# Mutating an antibody against an archaeal PRC-barrel protein

The starting design was an antibody Fv bound, in a model, to a strand-and-loop surface of an archaeal PRC-barrel domain protein. All structures and binding outcomes here are computed predictions, not measurements.

Target: MKIFAEELRNKEIYSSDGLKLGIIDNLVVDTKTGKVLHILVWPAETVDMTRFRVDSQQRIVLPFNKIKSIKDVVIMAPLSE

Starting design: VH: EVQLQESGPSLVKPSQTLSLTCSVTGDPVTSYSWSWIRKFPGNKLEYMGYINNSGKTYYHPSLKSRISITRDTSKNQYYLQLNSVTTEDTATYYCASLRGSVWGAGTTVTVSS VL: DIVLTQSPATLSVTPGDSVSLSCRASQSVDKPLHWYQQKSHESPRLLIKYANILESGIPSRFSGSGSGTDFTLSINSVETEDFGMYFCQQLNQNPSTFGGGTKLEIK

Structure prediction before any mutation:
């Protein structure tokens, strides 16, 4: 599946069990391989920040390879924590 | 549709302890990080501190010696305690979610002899 | 502490005018900058989160822009229900701080 990176921005993102994670702000790309490594997400009010990797701008850092589906919202496969 | 409601005294004497309750309905109090914010006469807002999902707290440095924020999961409430109040603590006190999407109606507290 | 300076302090307009409210930070706050409306005898209402994201249920005539130190709240075609106080808040660094507010009033 191909999608423009800008189309992901501001989409809501959920875990597969239905928990709202937040709103996608940006992507992290490895410039040597061209792979997208991470999704940077502004956290939802219900997110416990201590359960996630957090960047210097208070965004949660999620693995791009755990995306399960992309439609009106983004669904993540189960995360280990 | 989480809702917040402050309760507590409207008048507190100087040197006493101000104690406020925020009642949370619609979701468990453990589902959010919660803050206390106050608005002084003249419309100045001050962020007082928060309690996060796990129960850990952050307090504004200027209040750290006299503020306490706690919660009770069985009552679905969280609390503000402010010790040794002065007239400078006269304000409207709000409970709110940490990221600001939900606020209580506010409760006005006057500190006066 | 990061100081947020809002200007103007008061803005008098006629319904239908478009307006811009300024929030300037004493140091960079990046994007965690929120905008609130507070009408008389009401609690604050979140309008814009993270500088430019419209909160659900807020009319599209509200928008936010800026990053770093200079932020703007814009209201396209002010309606009578929009009069009141507007505050910015930074959440980039503890302690979180608010601006002094801008009063939007009818001319």
């Amino acid at each position: 599946m191909k999608i423009f990176a800008e189309e992901l921005r501001n989409k809501e993102i959920y875990s597969s069990d239905g928990l709202k994670l937040g709103i996608i702000d940006n992507l992290v790309v490895d410039t040597k391989t061209g792979k997208v490594l991470h999704i940077l997400v502004w956290p939802a009010e219900t997110v416990d920040m201590t359960r996630f990797r957090v960047d210097s701008q208070q965004r949660i850092v999620l693995p791009f390879n755990k995306i399960k589906s992309i439609k009106d919202v983004v669904i993540m496969a189960p995360l280990s924590e | 549709e989480v809702q917040l409601q402050e309760s507590g005294p409207s008048l507190v004497k100087p040197s006493q302890t101000l104690s406020l309750t925020c009642s949370v309905t619609g979701d468990p109090v453990t589902s959010y990080s919660w803050s206390w914010i106050r608005k002084f006469p003249g419309n100045k807002l001050e962020y007082m501190g928060y309690i996060n999902n796990s129960g850990k707290t952050y307090y504004h440095p200027s209040l750290k010696s006299r503020i306490s924020i706690t919660r009770d999961t069985s009552k679905n409430q969280y609390y503000l305690q402010l010790n040794s109040v002065t007239t400078e603590d006269t304000a409207t006190y709000y409970c709110a979610s940490l990221r600001g999407s939900v606020w209580g109606a506010g409760t006005t507290v006057t500190v006066s002899s | 502490d990061i100081v947020l300076t809002q200007s103007p302090a008061t803005l008098s307009v006629t319904p239908g005018d478009s307006v811009s409210l300024s929030c300037r930070a004493s140091q960079s706050v990046d994007k965690p900058l929120h905008w609130y409306q507070q009408k008389s005898h009401e609690s604050p209402r979140l309008l814009i989160k993270y500088a430019n994201i419209l909160e659900s249920g807020i009319p599209s005539r509200f928008s936010g822009s800026g990053s770093g130190t200079d932020f703007t709240l814009s209201i396209n075609s002010v309606e009578t229900e929009d009069f009141g106080m507007y505050f910015c808040q930074q959440l980039n660094q503890n302690p979180s701080t608010f601006g002094g507010g801008t009063k939007l009033e009818i001319k």

Residues are numbered sequentially along each chain. Heavy-chain CDR-H3 gathered around target Glu45, with CDR-H1 and CDR-H2 along the same target loop. The light chain covered target Trp42 and reached Ile23, Asp25 and Gln57. Each variant was made from, and compared with, the best design so far, called the parent sequence.

1. The first variant combined heavy-chain N53H in CDR-H2 with light-chain Y50M in CDR-L2. The asparagine had rested against target Asp48, the tyrosine against target Trp42. Predicted binding was greatly diminished, and no reliable pose emerged. Losing an aromatic partner for Trp42 may have hurt, but either mutation could have been responsible.

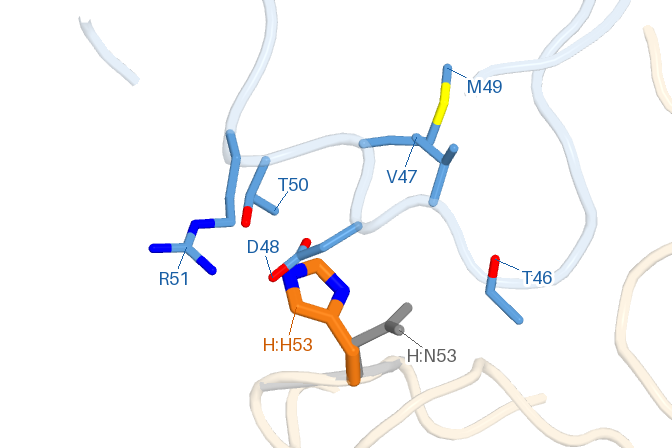
Heavy-chain N53H overlaid on the parent pose near target Asp48, with the old side chain gray, the new one orange and target residues blue. Here and below, any dashes link polar atoms that lie close in one sampled model; a bond that most other predictions lack is treated as absent in the text.

2. Heavy-chain N53Q alone lengthened the amide beside target Asp48. Binding was predicted to be roughly preserved. The glutamine hydrogen-bonded to the target Val47 backbone, but heavy-chain Arg99 lost its bond to the target Ala44 backbone and light-chain Lys31 left target Trp42. Gains and losses perhaps cancelled, and the parent sequence stayed.

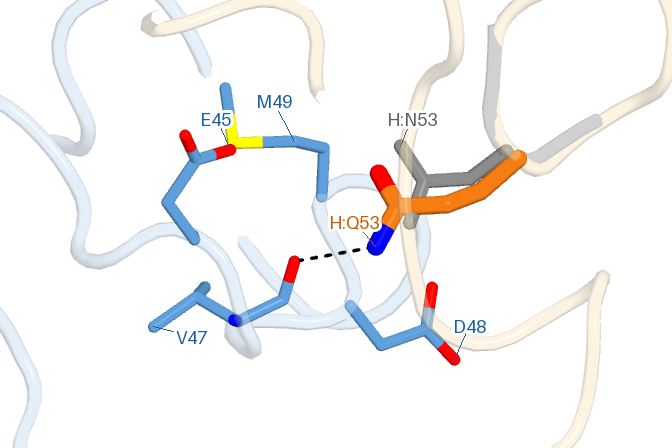
Heavy-chain N53Q near target Val47 and Asp48, with the parent overlaid on the new pose.

3. Heavy-chain Y32N removed a CDR-H1 ring lying against target Glu45 and Thr46, while light-chain D30V removed a CDR-L1 hydrogen bond to target Gln57. Of the two designs, the parent sequence was by far the better predicted binder. The variant could not be placed confidently. Asparagine may have been too small to replace the ring, though the valine's effect was not separated.

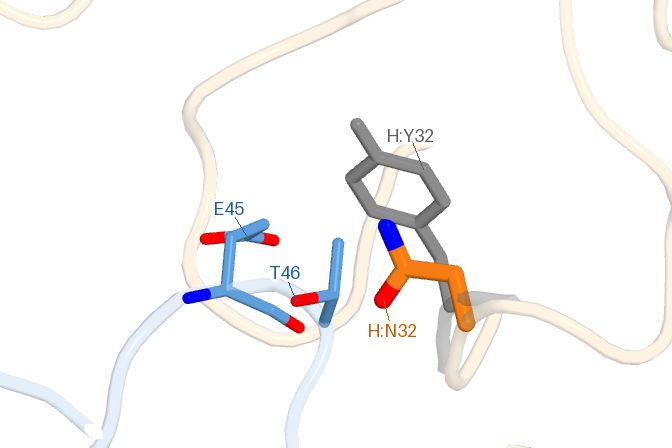
Heavy-chain Y32N beside target Glu45 and Thr46.

4. Heavy-chain R99G came with light-chain P32E. The CDR-H3 arginine had touched target Pro43 and hydrogen-bonded to the backbone of Ala44 and Glu45, and the CDR-L1 proline had leaned on target Trp42. The model returned severely impaired binding and an uncertain pose. Glycine has no side chain to make those bonds, and glutamate is a poor nonpolar partner, so both plausibly contributed.

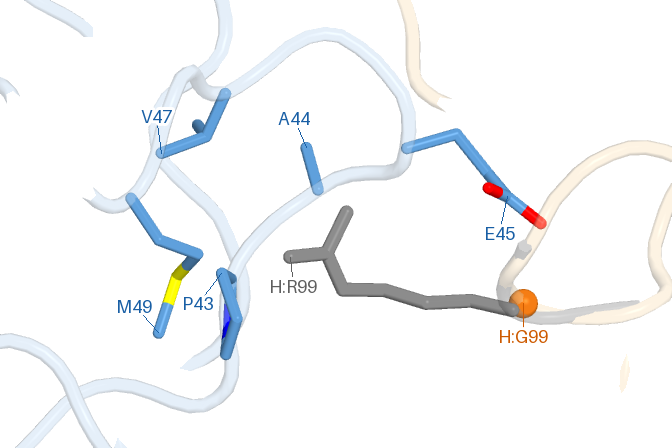
Heavy-chain R99G overlaid on the parent pose near target Pro43, Ala44 and Glu45.

5. Next came heavy-chain Y32M and S97F. The tyrosine had covered target Glu45 and Thr46, and the CDR-H3 serine had hydrogen-bonded to Glu45. Predicted binding fell sharply, with no dependable pose. Phenylalanine cannot replace the hydroxyl and may have crowded the glutamate, although the lost tyrosine could also have mattered.

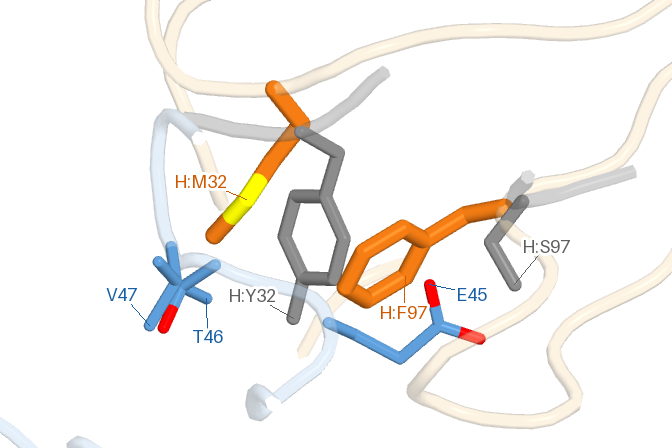
Heavy-chain Y32M and S97F overlaid on the parent pose near target Glu45 and Thr46.

6. Light-chain Y50H put a smaller, more polar ring where tyrosine had met target Trp42. Engagement with the target was expected to be impaired. The pose was uncertain, but this single mutation suggested that Trp42 needed a broader, more hydrophobic partner.

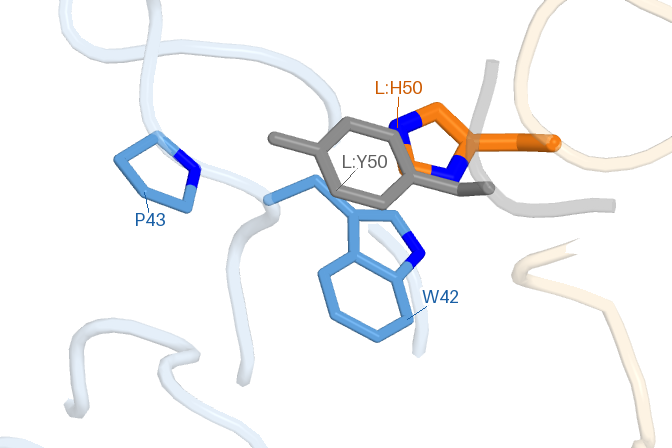
Light-chain Y50H beside target Trp42 and Pro43.

7. Light-chain P32Y and Y50H together changed two residues that had touched target Trp42. The parent sequence was much the stronger predicted binder, and the variant had no trustworthy pose. The drop exceeded that for Y50H alone, hinting that tyrosine fitted poorly in the proline's place.

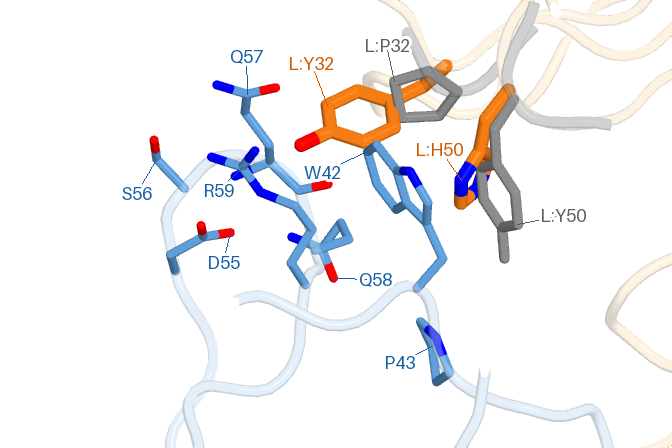
Light-chain P32Y and Y50H overlaid on the parent pose near target Trp42 and Gln57.

8. Heavy-chain S31H replaced a CDR-H1 serine that grazed target Glu45 and Thr46, and light-chain P32W replaced the proline against target Trp42. Modelled binding was weaker, with the placement unresolved. The compact, rigid proline may have helped shape its loop, but the histidine could not be excluded as a cause.

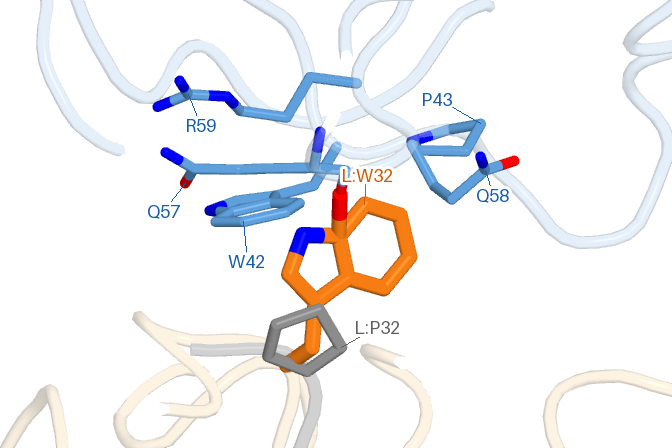
Light-chain P32W near target Trp42 and Gln57.

9. Light-chain Y50R exchanged the ring against target Trp42 for a flexible, charged side chain. Predicted binding was greatly diminished, and no convincing pose was found. Arginine can stack on tryptophan, but here it apparently could not substitute for a broad aromatic surface.

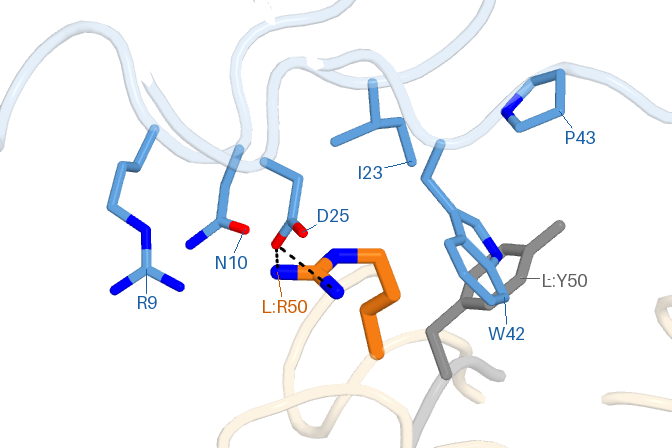
Light-chain Y50R near target Asp25, Trp42 and Pro43.

10. Light-chain V29I and D30G altered neighbors in CDR-L1. The valine had made no consistent target contact, while the aspartate had touched and hydrogen-bonded to target Gln57. Binding was predicted to be greatly enhanced, and this variant became the parent sequence. Ile29 still made no consistent contact and Gly30 only brushed Gln57, but the light-chain Lys31 backbone now hydrogen-bonded to it. The pair may have let the loop settle more favorably.

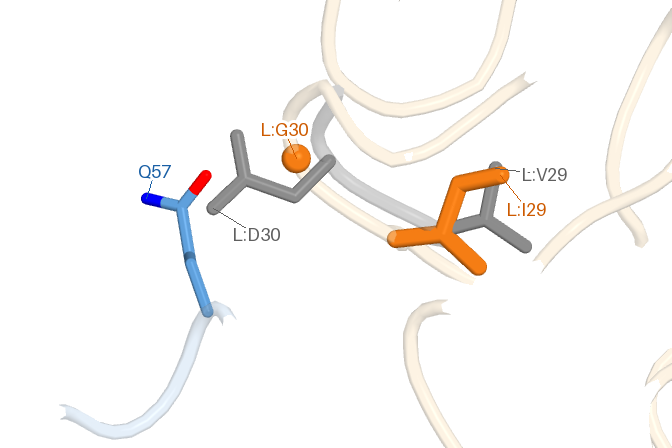
Light-chain V29I and D30G near target Gln57.

11. Heavy-chain Y32W enlarged the ring against target Glu45 and Thr46. Of the two designs, the variant was the better predicted binder, and it became the parent sequence. Tryptophan kept both contacts, and heavy-chain Arg99 gained packing against target Ala44. A broader ring probably covered this loop better, consistent with the poor showing of the variants carrying asparagine or methionine here.

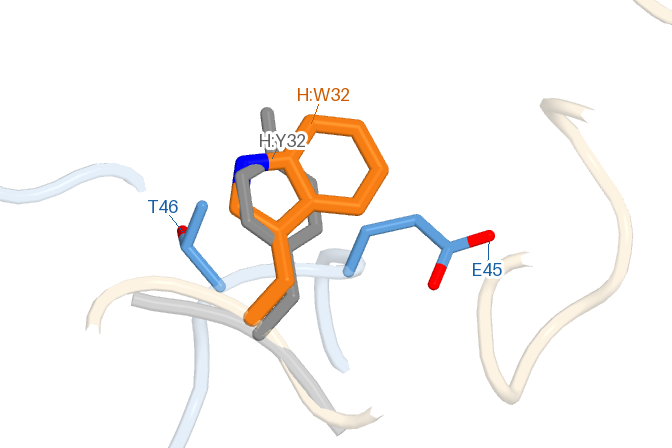
Heavy-chain Y32W beside target Glu45 and Thr46.

12. Heavy-chain S101N was paired with light-chain N92W. The CDR-H3 serine had bonded to target Glu45 through both backbone and side chain, while the CDR-L3 asparagine had skimmed target Ser56, Gln57 and Gln58. The model gave severely impaired binding and no settled pose. Disturbing the close fit around Glu45 was one possible cause, and the tryptophan's bulk another.

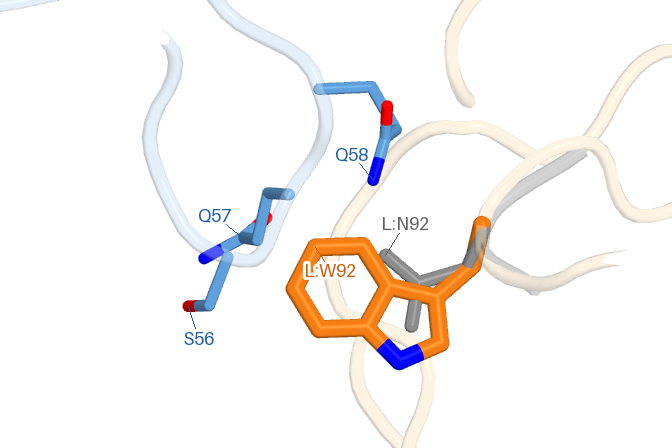
Light-chain N92W overlaid on the parent pose near target Ser56, Gln57 and Gln58.

13. Heavy-chain S31K and L98E added charges at positions that had only lightly touched target Thr46 and Glu45, respectively. Predicted binding was essentially unaffected, so neither was kept. Lys31 packed against Thr46, Glu98 remained peripheral, and heavy-chain Arg99 gained a hydrogen bond to the target Val47 backbone. These extra contacts brought no evident benefit.

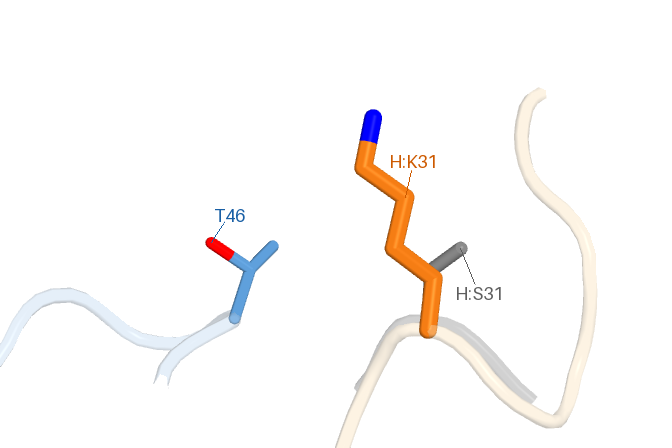
Heavy-chain S31K beside target Thr46.

14. Light-chain Y50W and N92Y enlarged the ring against target Trp42 and the residue skimming target Ser56 to Gln58. Engagement was expected to be enhanced, and both mutations entered the parent sequence. Trp50 reached target Pro43 as well as Trp42. The backbones of light-chain Tyr92 and Ile29 hydrogen-bonded to target Gln58 and Gln57, respectively, although heavy-chain Arg99 lost its packing on target Ala44. Wider aromatic coverage and new backbone bonds may both have helped.

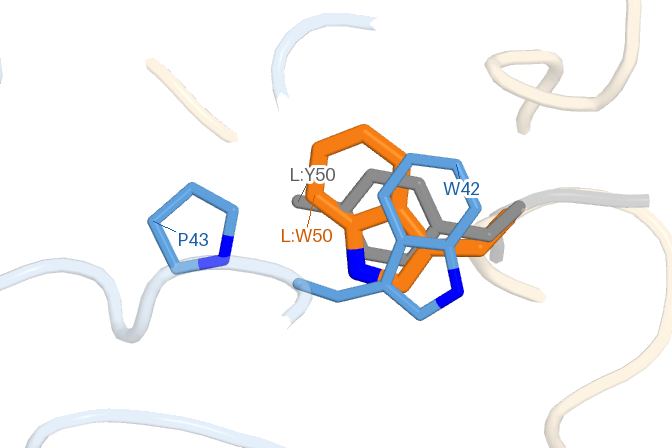
Light-chain Y50W beside target Trp42 and Pro43.

15. Heavy-chain R99N and G100R shifted the arginine one place along CDR-H3. Arg99 had touched target Pro43, Glu45 and Met49 and bonded to the target backbone, while the Gly100 backbone had bonded to Glu45. The parent sequence was by far the better predicted binder, and the variant's pose was unreliable. Asparagine probably lacked the reach, and the glycine position may have had no room for arginine.

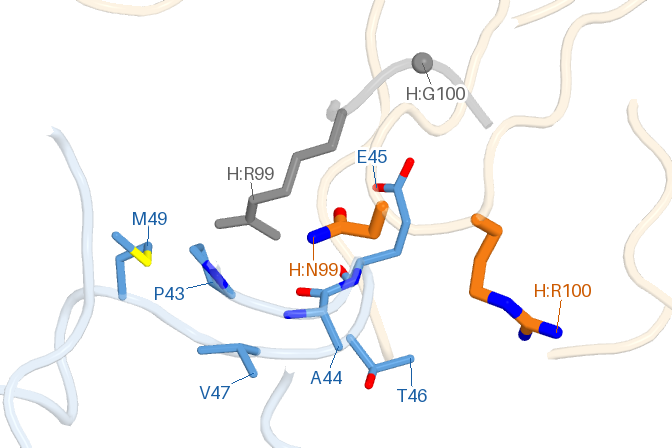
Heavy-chain R99N and G100R overlaid on the parent pose near target Pro43, Glu45 and Met49.

The best design was variant 14, carrying heavy-chain Y32W and light-chain V29I, D30G, Y50W and N92Y. Its interface was confidently modelled, and its predicted binding far exceeded that of the start.

Final design: VH: EVQLQESGPSLVKPSQTLSLTCSVTGDPVTSWSWSWIRKFPGNKLEYMGYINNSGKTYYHPSLKSRISITRDTSKNQYYLQLNSVTTEDTATYYCASLRGSVWGAGTTVTVSS VL: DIVLTQSPATLSVTPGDSVSLSCRASQSIGKPLHWYQQKSHESPRLLIKWANILESGIPSRFSGSGSGTDFTLSINSVETEDFGMYFCQQLYQNPSTFGGGTKLEIK

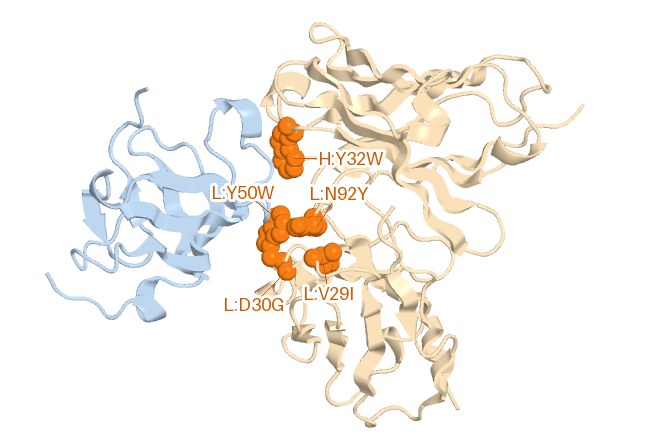
The final complex, with the target pale blue, the binder pale orange and side chains that differ from the start as orange spheres.

For this target, the predictions favored keeping the hydrogen-bond network around its Glu45: small heavy-chain Ser97, Gly100 and Ser101, with long Arg99 reaching the target backbone. They favored broad aromatic side chains on either side, with heavy-chain Trp32 against target Glu45 and Thr46 and light-chain Trp50 against target Trp42 and Pro43. Target Gln57 and Gln58 were best met by backbone hydrogen bonds, in a light chain carrying Ile29, Gly30 and Tyr92.

Light-chain Lys31 supplied a salt bridge to target Asp25, though it also sat near the like-charged target Arg9. Light-chain Ile53 covered target Ile23, and heavy-chain position 53 accepted either amide. The predictions argued against histidine or arginine at light-chain position 50. Less certainly, because those mutations came in pairs, they also argued against replacing light-chain Pro32, removing the ring at heavy-chain position 32, or altering the CDR-H3 residues that held Glu45.